# Mutating a minibinder against a Eubacteriales amidohydrolase

The target was an amidohydrolase from Eubacteriales.

Target sequence: MIIDAHTHTGCMLNFIMTEEMLLESMDKYNIDYCLCSNGEATEFDHNHYLLPANMQKTQESVYRTNLKFARANRDKIGVLPWVKPYLQGVTDELERLIAENLDITFGIKLHPFHSVTRFDSPRVQDYIRLAQQFNLTVLTHTGMGEYDNCTVVAKMAEKYPDVSFVMGHMGLGTDNSNAIELVSQYPNLYGDTAWVSMESAIRCIEKCGSEKLIFGSDNTIDGVDTYDNNGKGSPSIYRKYFGELKAILSKEDYENLMYKNAVRIYRLSKLRDKC

Starting binder sequence: MLKEKPRDVSRYEVQIFKGYFVLFMILYLLDDPDYRDLLKELREMSDDDLEAILDFMAKVIEKLEKDGKPELTEKLRKMYNQGLKAFGYEVEED

The two are predicted to dock like this:
Amino acid sequence: MIIDAHTHTGCMLNFIMTEEMLLESMDKYNIDYCLCSNGEATEFDHNHYLLPANMQKTQESVYRTNLKFARANRDKIGVLPWVKPYLQGVTDELERLIAENLDITFGIKLHPFHSVTRFDSPRVQDYIRLAQQFNLTVLTHTGMGEYDNCTVVAKMAEKYPDVSFVMGHMGLGTDNSNAIELVSQYPNLYGDTAWVSMESAIRCIEKCGSEKLIFGSDNTIDGVDTYDNNGKGSPSIYRKYFGELKAILSKEDYENLMYKNAVRIYRLSKLRDKC
Amino acid sequence: MLKEKPRDVSRYEVQIFKGYFVLFMILYLLDDPDYRDLLKELREMSDDDLEAILDFMAKVIEKLEKDGKPELTEKLRKMYNQGLKAFGYEVEED
Repeated sequence: MIIDAHTHTGCMLNFIMTEEMLLESMDKYNIDYCLCSNGEATEFDHNHYLLPANMQKTQESVYRTNLKFARANRDKIGVLPWVKPYLQGVTDELERLIAENLDITFGIKLHPFHSVTRFDSPRVQDYIRLAQQFNLTVLTHTGMGEYDNCTVVAKMAEKYPDVSFVMGHMGLGTDNSNAIELVSQYPNLYGDTAWVSMESAIRCIEKCGSEKLIFGSDNTIDGVDTYDNNGKGSPSIYRKYFGELKAILSKEDYENLMYKNAVRIYRLSKLRDKC
Repeated sequence: MLKEKPRDVSRYEVQIFKGYFVLFMILYLLDDPDYRDLLKELREMSDDDLEAILDFMAKVIEKLEKDGKPELTEKLRKMYNQGLKAFGYEVEED
């Protein structure tokens, strides 16, 4: 069984990440389940220009599109709504939608880089408290910036010890060493493997235990099947996760990485058990 | 041992790295006309040419040094070095 806990759909900037593309990739690579965030909630582009008004959608509209996709594919797709701290903040409508859709919603996706809103800011903390209210896990983009670095996420993990935090990319643009150290220090802080080398994943598992790292791929970011290639014609790093890494890890450690951690940390079976 | 060539880096990784450099310039240098023109040039650069972005970053580091901005020089040099390490300029992998 393989669960990919970090995937996207939607038209984000110049990236066309269709629902069909994600489903075809899952079938091709035998991915049993994905946690998906729709990137159309992006507020700022990669150059930190606010997106034009005709490209802006409400977080609730994007969440409804995400839910429609997931409900059409209930055995394959769960939802991590991507939210808009800069333009909207937590709204009564968002809270109501989450309450009505807890059967298929397992977390909240934050992106301080694309929201230009610091992870420890009051507006982001409103979303952390929303996650706390509904027992949802927080997935956040982490990188090397002032607003999204792993240290600022760890600060929030310390402040909200009853909320689980997943540091997407374990610090994109870094060697992951700071993220790995922080994961070892905080019981409610986790990493994922999206854009993380197999070598960094091994270091994380050796230092922190295999219960602390979650398989994720960012598929299909940049409109590319990330299991096929890294771009520029190079083989995908995730092929090492499916092949070489499977041979290196014990069966238990590999199962933790590839699906059991996602089930536990995102509480995938808890909501089904109540039905 | 240091690698002479970077690993193949995805377009997404390059875009995000460039974006951190853009944000640095916005946060610390937006009010200086000489750096504002450099920020505009950076925002217009290709998102998929890691070497060009790194070369441009090195030029801005040199200018910060010459302009007597040691705290900003150190911050940007750290970002540059982190990028080099993360993108395959690391000492021997095996």

All structures, and every verdict on whether a mutation helped, hurt or left binding alone, were computed rather than measured.

## Step 1: Arg43→Leu/Met79→Leu

In the starting binder, the first reference, Arg43 on helix 2 lay against target Asn47 and Tyr49 and hydrogen-bonded to the Asn47 backbone. Met79 on helix 4 touched target Met144. According to the prediction, changing both to leucine made the binder worse at holding the target, and the pair was dropped.

The leucines kept the packing, but the backbone bond disappeared, as did binder Lys18's bond to Asn47. Weaker polar anchoring may explain the loss, though neither mutation was tested alone.

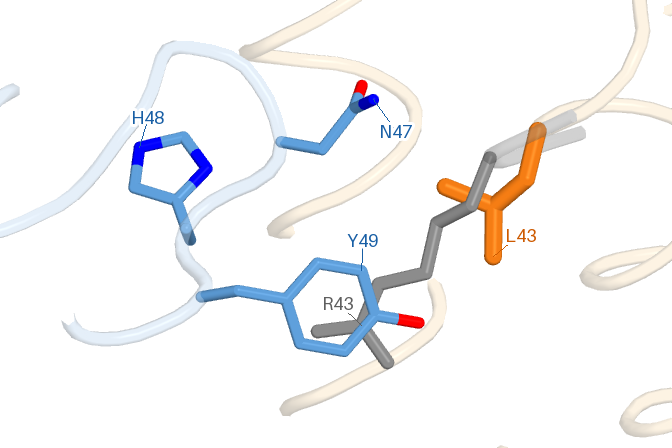
Arg43→Leu beside target Asn47, His48 and Tyr49, with the old side chain gray, the new one orange and target residues blue. Each close-up shows one of several predicted models, with close polar atoms joined by dashes; the text counts only contacts that most of the models share.

## Step 2: Ile16→Val/Gly19→Ala

On binder helix 1, Ile16 rested against target Phe113 and Leu172, while Gly19 grazed His46, His48 and Phe113. Computed scoring placed Ile16→Val/Gly19→Ala far below the reference, which was retained.

Val16 reached only Leu172, and Ala19 met His46 and Phe113. The shorter valine may have left a gap, or the added methyl may have crowded a close approach.

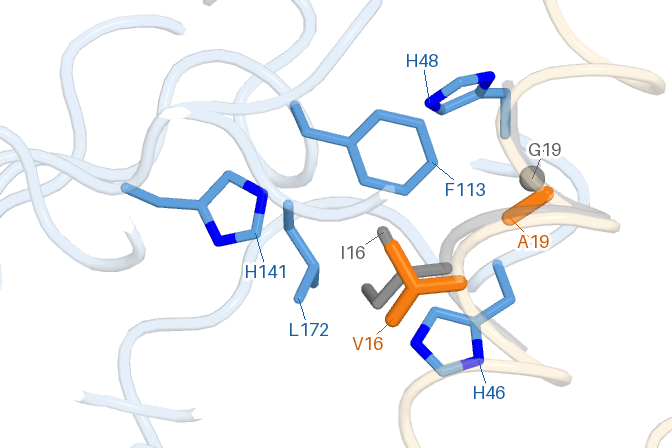
Ile16→Val/Gly19→Ala among target His46, His48, Phe113 and Leu172.

## Step 3: Lys75→Thr

Binder Lys75, on helix 4, formed a salt bridge with target Glu146. The predicted binding outcome for Lys75→Thr was a wash, and lysine stayed.

Thr75 made no lasting contact with the target. The salt bridge therefore seemed to contribute little, as often happens when water competes for both charges.

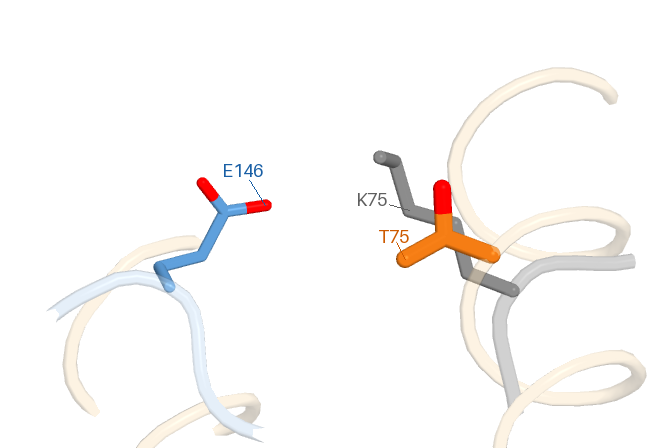
Lys75→Thr near target Glu146.

## Step 4: Tyr20→Ala

Binder Tyr20, on helix 1, nestled among target Phe113, Gly143, Met144, Gly145 and Asp148, and hydrogen-bonded to His141 and Asp148. Tyr20→Ala was predicted to weaken the binder's hold and was discarded.

Alanine only brushed Phe113 and Met144. Losing both the ring's packing and the hydroxyl's bonds was the likely cost.

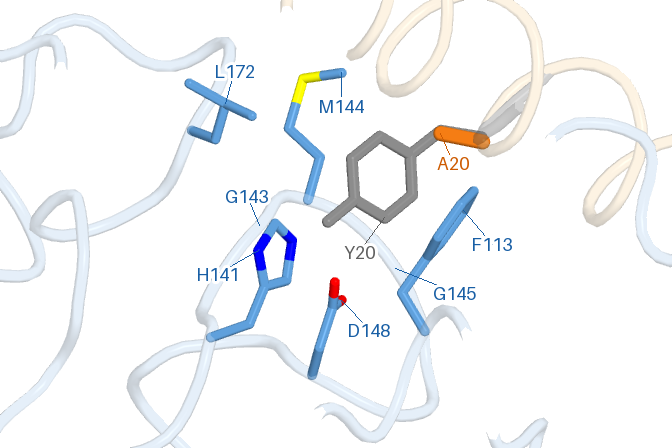
Tyr20→Ala with target Phe113, His141, Met144 and Asp148.

## Step 5: Tyr20→Val

Valine next replaced the same tyrosine, the partner of target His141 and Asp148. Modelled binding fell far below that of the reference, so tyrosine remained.

The binder could not be placed reliably on the target. Lost bulk alone would not explain a larger drop than with alanine; valine's β-branching, which suits helices poorly, may have added a penalty.

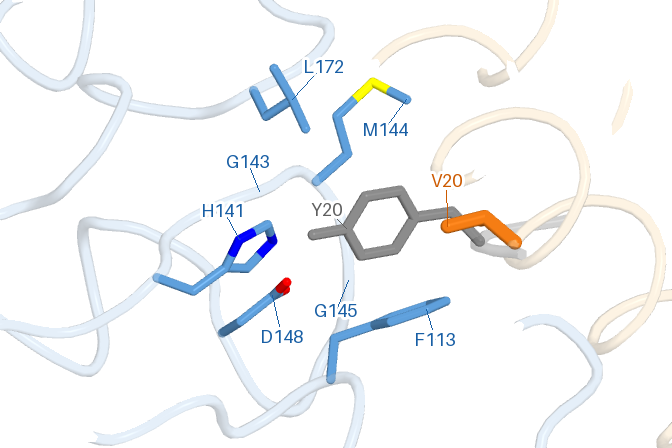
Tyr20→Val with target Phe113, His141, Met144 and Asp148.

## Step 6: Ile16→Thr/Tyr20→Arg

Binder Ile16 and Tyr20, a helical turn apart, shared target Phe113. Against the reference, the computed outcome for Ile16→Thr/Tyr20→Arg was a large loss, and neither was kept.

No dependable binding geometry emerged. Polar and charged groups probably suited the surface around Phe113 poorly, although their separate effects were unknown.

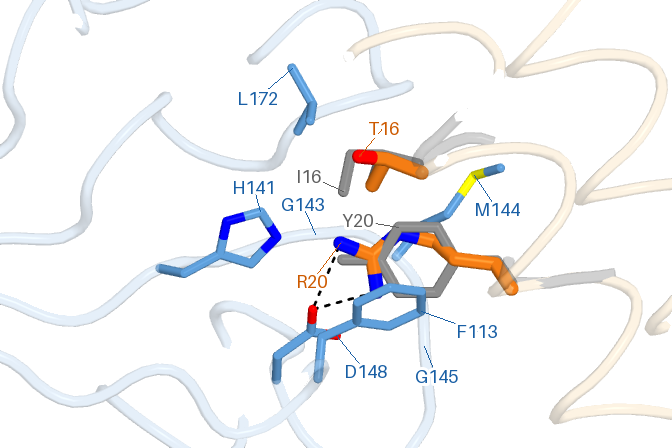
Ile16→Thr/Tyr20→Arg with target Phe113, His141, Asp148 and Leu172.

## Step 7: Val9→Glu/Tyr20→Val

Binder Val9, in the loop before helix 1, skimmed target Asn230 and Lys232, while Tyr20 occupied its site by His141 and Asp148. According to the prediction, Val9→Glu/Tyr20→Val made the binder far worse at holding the target, and the reference stood.

The binder's placement was uncertain. Tyr20→Val had done similar damage alone, so the step showed only that Glu9 did not rescue it.

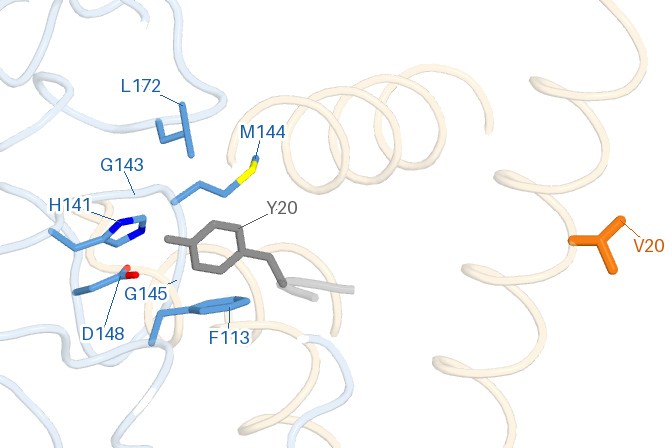
Tyr20→Val, overlaid on the earlier design's pose, with target Phe113, His141 and Asp148.

## Step 8: Gly19→His

Binder Gly19 made only glancing contact with target His46, His48 and Phe113. Computed scoring put Gly19→His far below the reference, and glycine was kept.

His19 lay against His46 and Phe113 and hydrogen-bonded to the His46 backbone. However, binder Gln15 lost contact with His46, and Lys18 and Val22 lost Asn47. The added bulk probably disturbed the helix's fit against this target loop, a reading consistent with step 2.

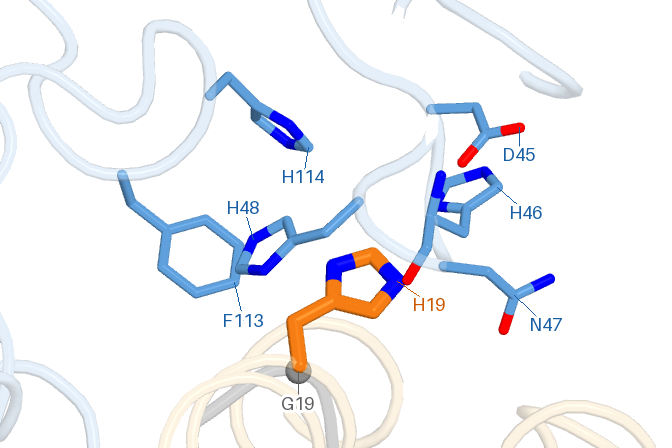
Gly19→His beside target His46, Asn47, His48 and Phe113.

## Step 9: Ile16→Met

Binder Ile16 spanned target Phe113 and Leu172. The predicted binding outcome for Ile16→Met was a gain, and this variant became the reference.

Met16 kept both partners. Further along the binder, Ser10 now touched target Asn230, while Arg11 met Lys232 and hydrogen-bonded to the Asp222 backbone. A longer, unbranched hydrophobic side chain may have let the helix settle more favorably.

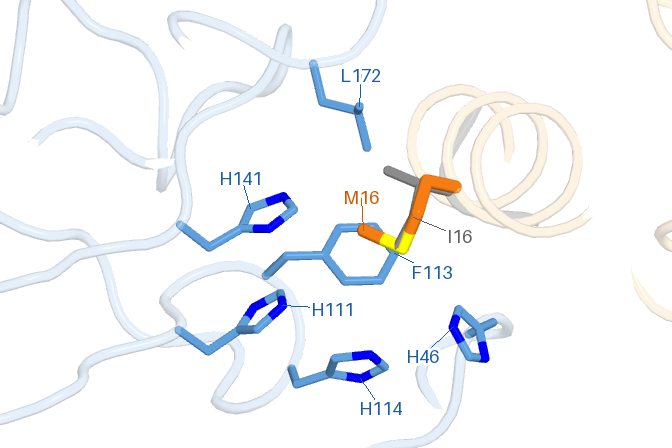
Ile16→Met among target His111, Phe113, His141 and Leu172.

## Step 10: Val14→Thr/Ile26→Val

On binder helix 1, Val14 grazed target Lys232 and Ile26 leaned on His48. Val14→Thr/Ile26→Val was predicted to improve the binder's hold, and both joined Met16 in the reference.

Thr14 hydrogen-bonded to Lys232, and Val26 still reached His48. Binder Lys85 gained packing against target Asp175, while Lys18 lost its bond to Asn47. Offering the target lysine a hydroxyl was a plausible benefit, but neither mutation could be credited separately.

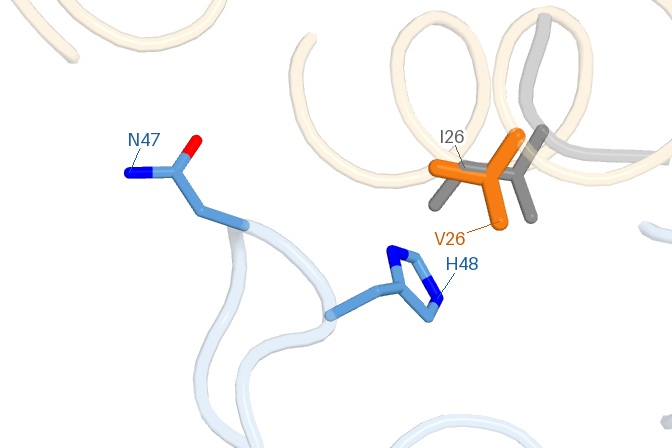
Ile26→Val beside target Asn47 and His48.

## Step 11: Gln15→Met/Leu23→Glu

Also on helix 1, binder Gln15 touched and hydrogen-bonded to target His46, and Leu23 lay against His48 and Phe113. Computed scoring placed Gln15→Met/Leu23→Glu about level with the reference, which stayed unchanged.

Met15 contacted target Leu13, Phe15 and His46. Glu23 met Phe113, Gly145 and Tyr147 and bonded to the Glu146 backbone. The new contacts may merely have offset the lost ones and the cost of partly burying a charge.

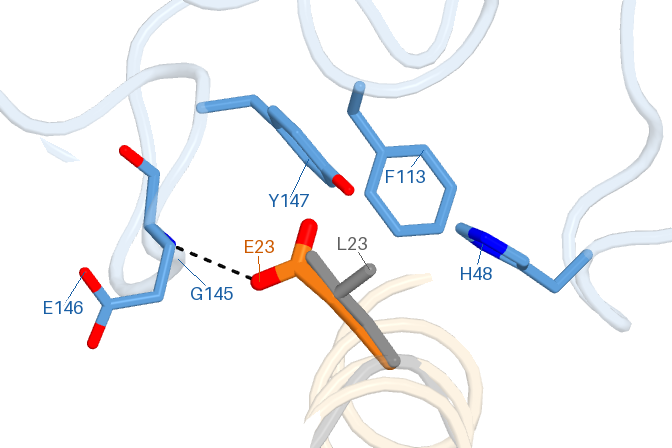
Leu23→Glu among target His48, Phe113, Gly145, Glu146 and Tyr147.

## Step 12: Glu13→Asp/Tyr20→Lys

Binder Glu13, early in helix 1, rested on target Trp195, and Tyr20 bonded to His141 and Asp148. The modelled outcome for Glu13→Asp/Tyr20→Lys was a large loss, and the pair was dropped.

The complex was too uncertain for contacts to be read. Earlier steps pointed to the missing tyrosine, even though lysine might in principle pair with Asp148. The shorter Asp13 could also have contributed.

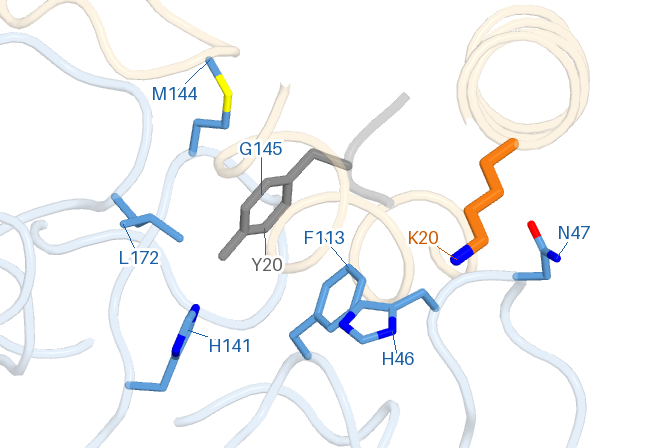
Tyr20→Lys, overlaid on the earlier design's pose, with target Phe113, His141 and Met144.

## Step 13: Gln15→Met

Binder Gln15, hydrogen-bonded to target His46, was now mutated alone. According to the prediction, Gln15→Met left the binder about as good at holding the target, and it was not adopted.

Met15 again reached target Leu13, Phe15 and His46, but glutamine's bond was gone, as were those from binder Arg11 to Asn230 and Thr14 to Lys232. Packing apparently compensated for polar contacts. The similar result in step 11 suggested that Leu23→Glu had added little there.

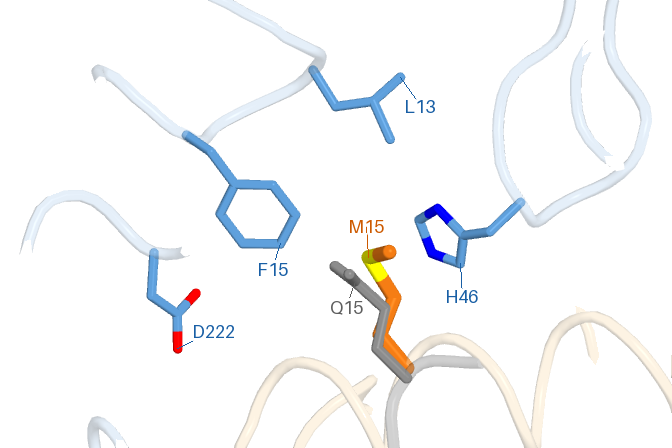
Gln15→Met with target Leu13, Phe15, His46 and Asp222.

## Step 14: Arg11→Lys/Glu13→Arg

Binder Arg11 bonded to the target's Asp222 backbone, shared a backbone hydrogen bond with Asn230, and lay along Gly231 and Lys232. Binder Glu13 touched Trp195. Computed scoring put Arg11→Lys/Glu13→Arg far below the reference, and neither was carried forward.

No trustworthy arrangement of the complex was found. Losing arginine's broad hydrogen-bonding group, reversing the charge at position 13, or both could have been responsible.

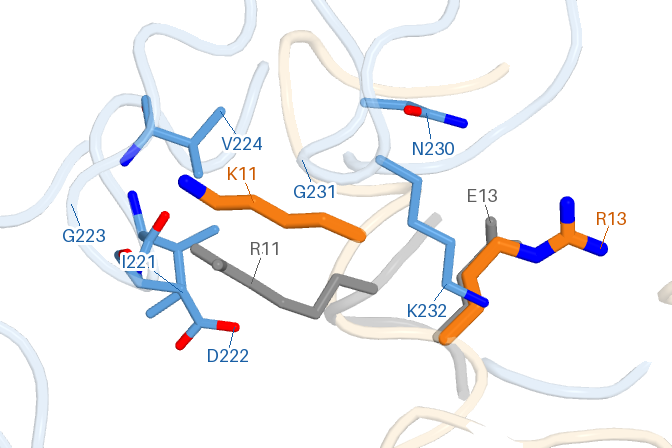
Arg11→Lys/Glu13→Arg, overlaid on the earlier design's pose, with target Asp222, Asn230, Gly231 and Lys232.

## The final design: Val14→Thr/Ile16→Met/Ile26→Val

The best design was the reference from step 10. Its predicted binding was far better than the starting binder's, and its interface was modelled with confidence.

Final binder sequence: MLKEKPRDVSRYETQMFKGYFVLFMVLYLLDDPDYRDLLKELREMSDDDLEAILDFMAKVIEKLEKDGKPELTEKLRKMYNQGLKAFGYEVEED

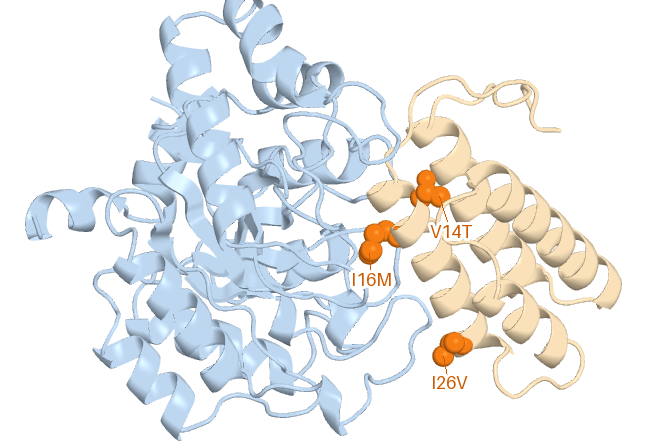
The final complex, with the target pale blue, the binder pale orange and the side chains that differ from the start as orange spheres.

## What the target wants from a binder

The predictions favored an interface carried by binder helix 1. Tyr20 was the clearest requirement, with its ring against target Phe113 and Gly143 to Gly145 and its hydrogen bonds to His141 and Asp148. Position 16 did best with flexible, hydrophobic methionine against Phe113 and Leu172, and position 19 with glycine.

Binder Thr14 near target Lys232 and Val26 near His48 were favored as a pair. Position 15 accepted glutamine or methionine, and the Lys75 salt bridge appeared dispensable. Binder Tyr12 contacted target Leu172, Trp195 and Ile221, but its importance went untested.

The predictions argued against replacing Tyr20 or adding bulk at position 19. On the weaker evidence of paired mutations, they also discouraged small or polar residues at 16 and disturbing Arg11, Glu13, Arg43 or Met79.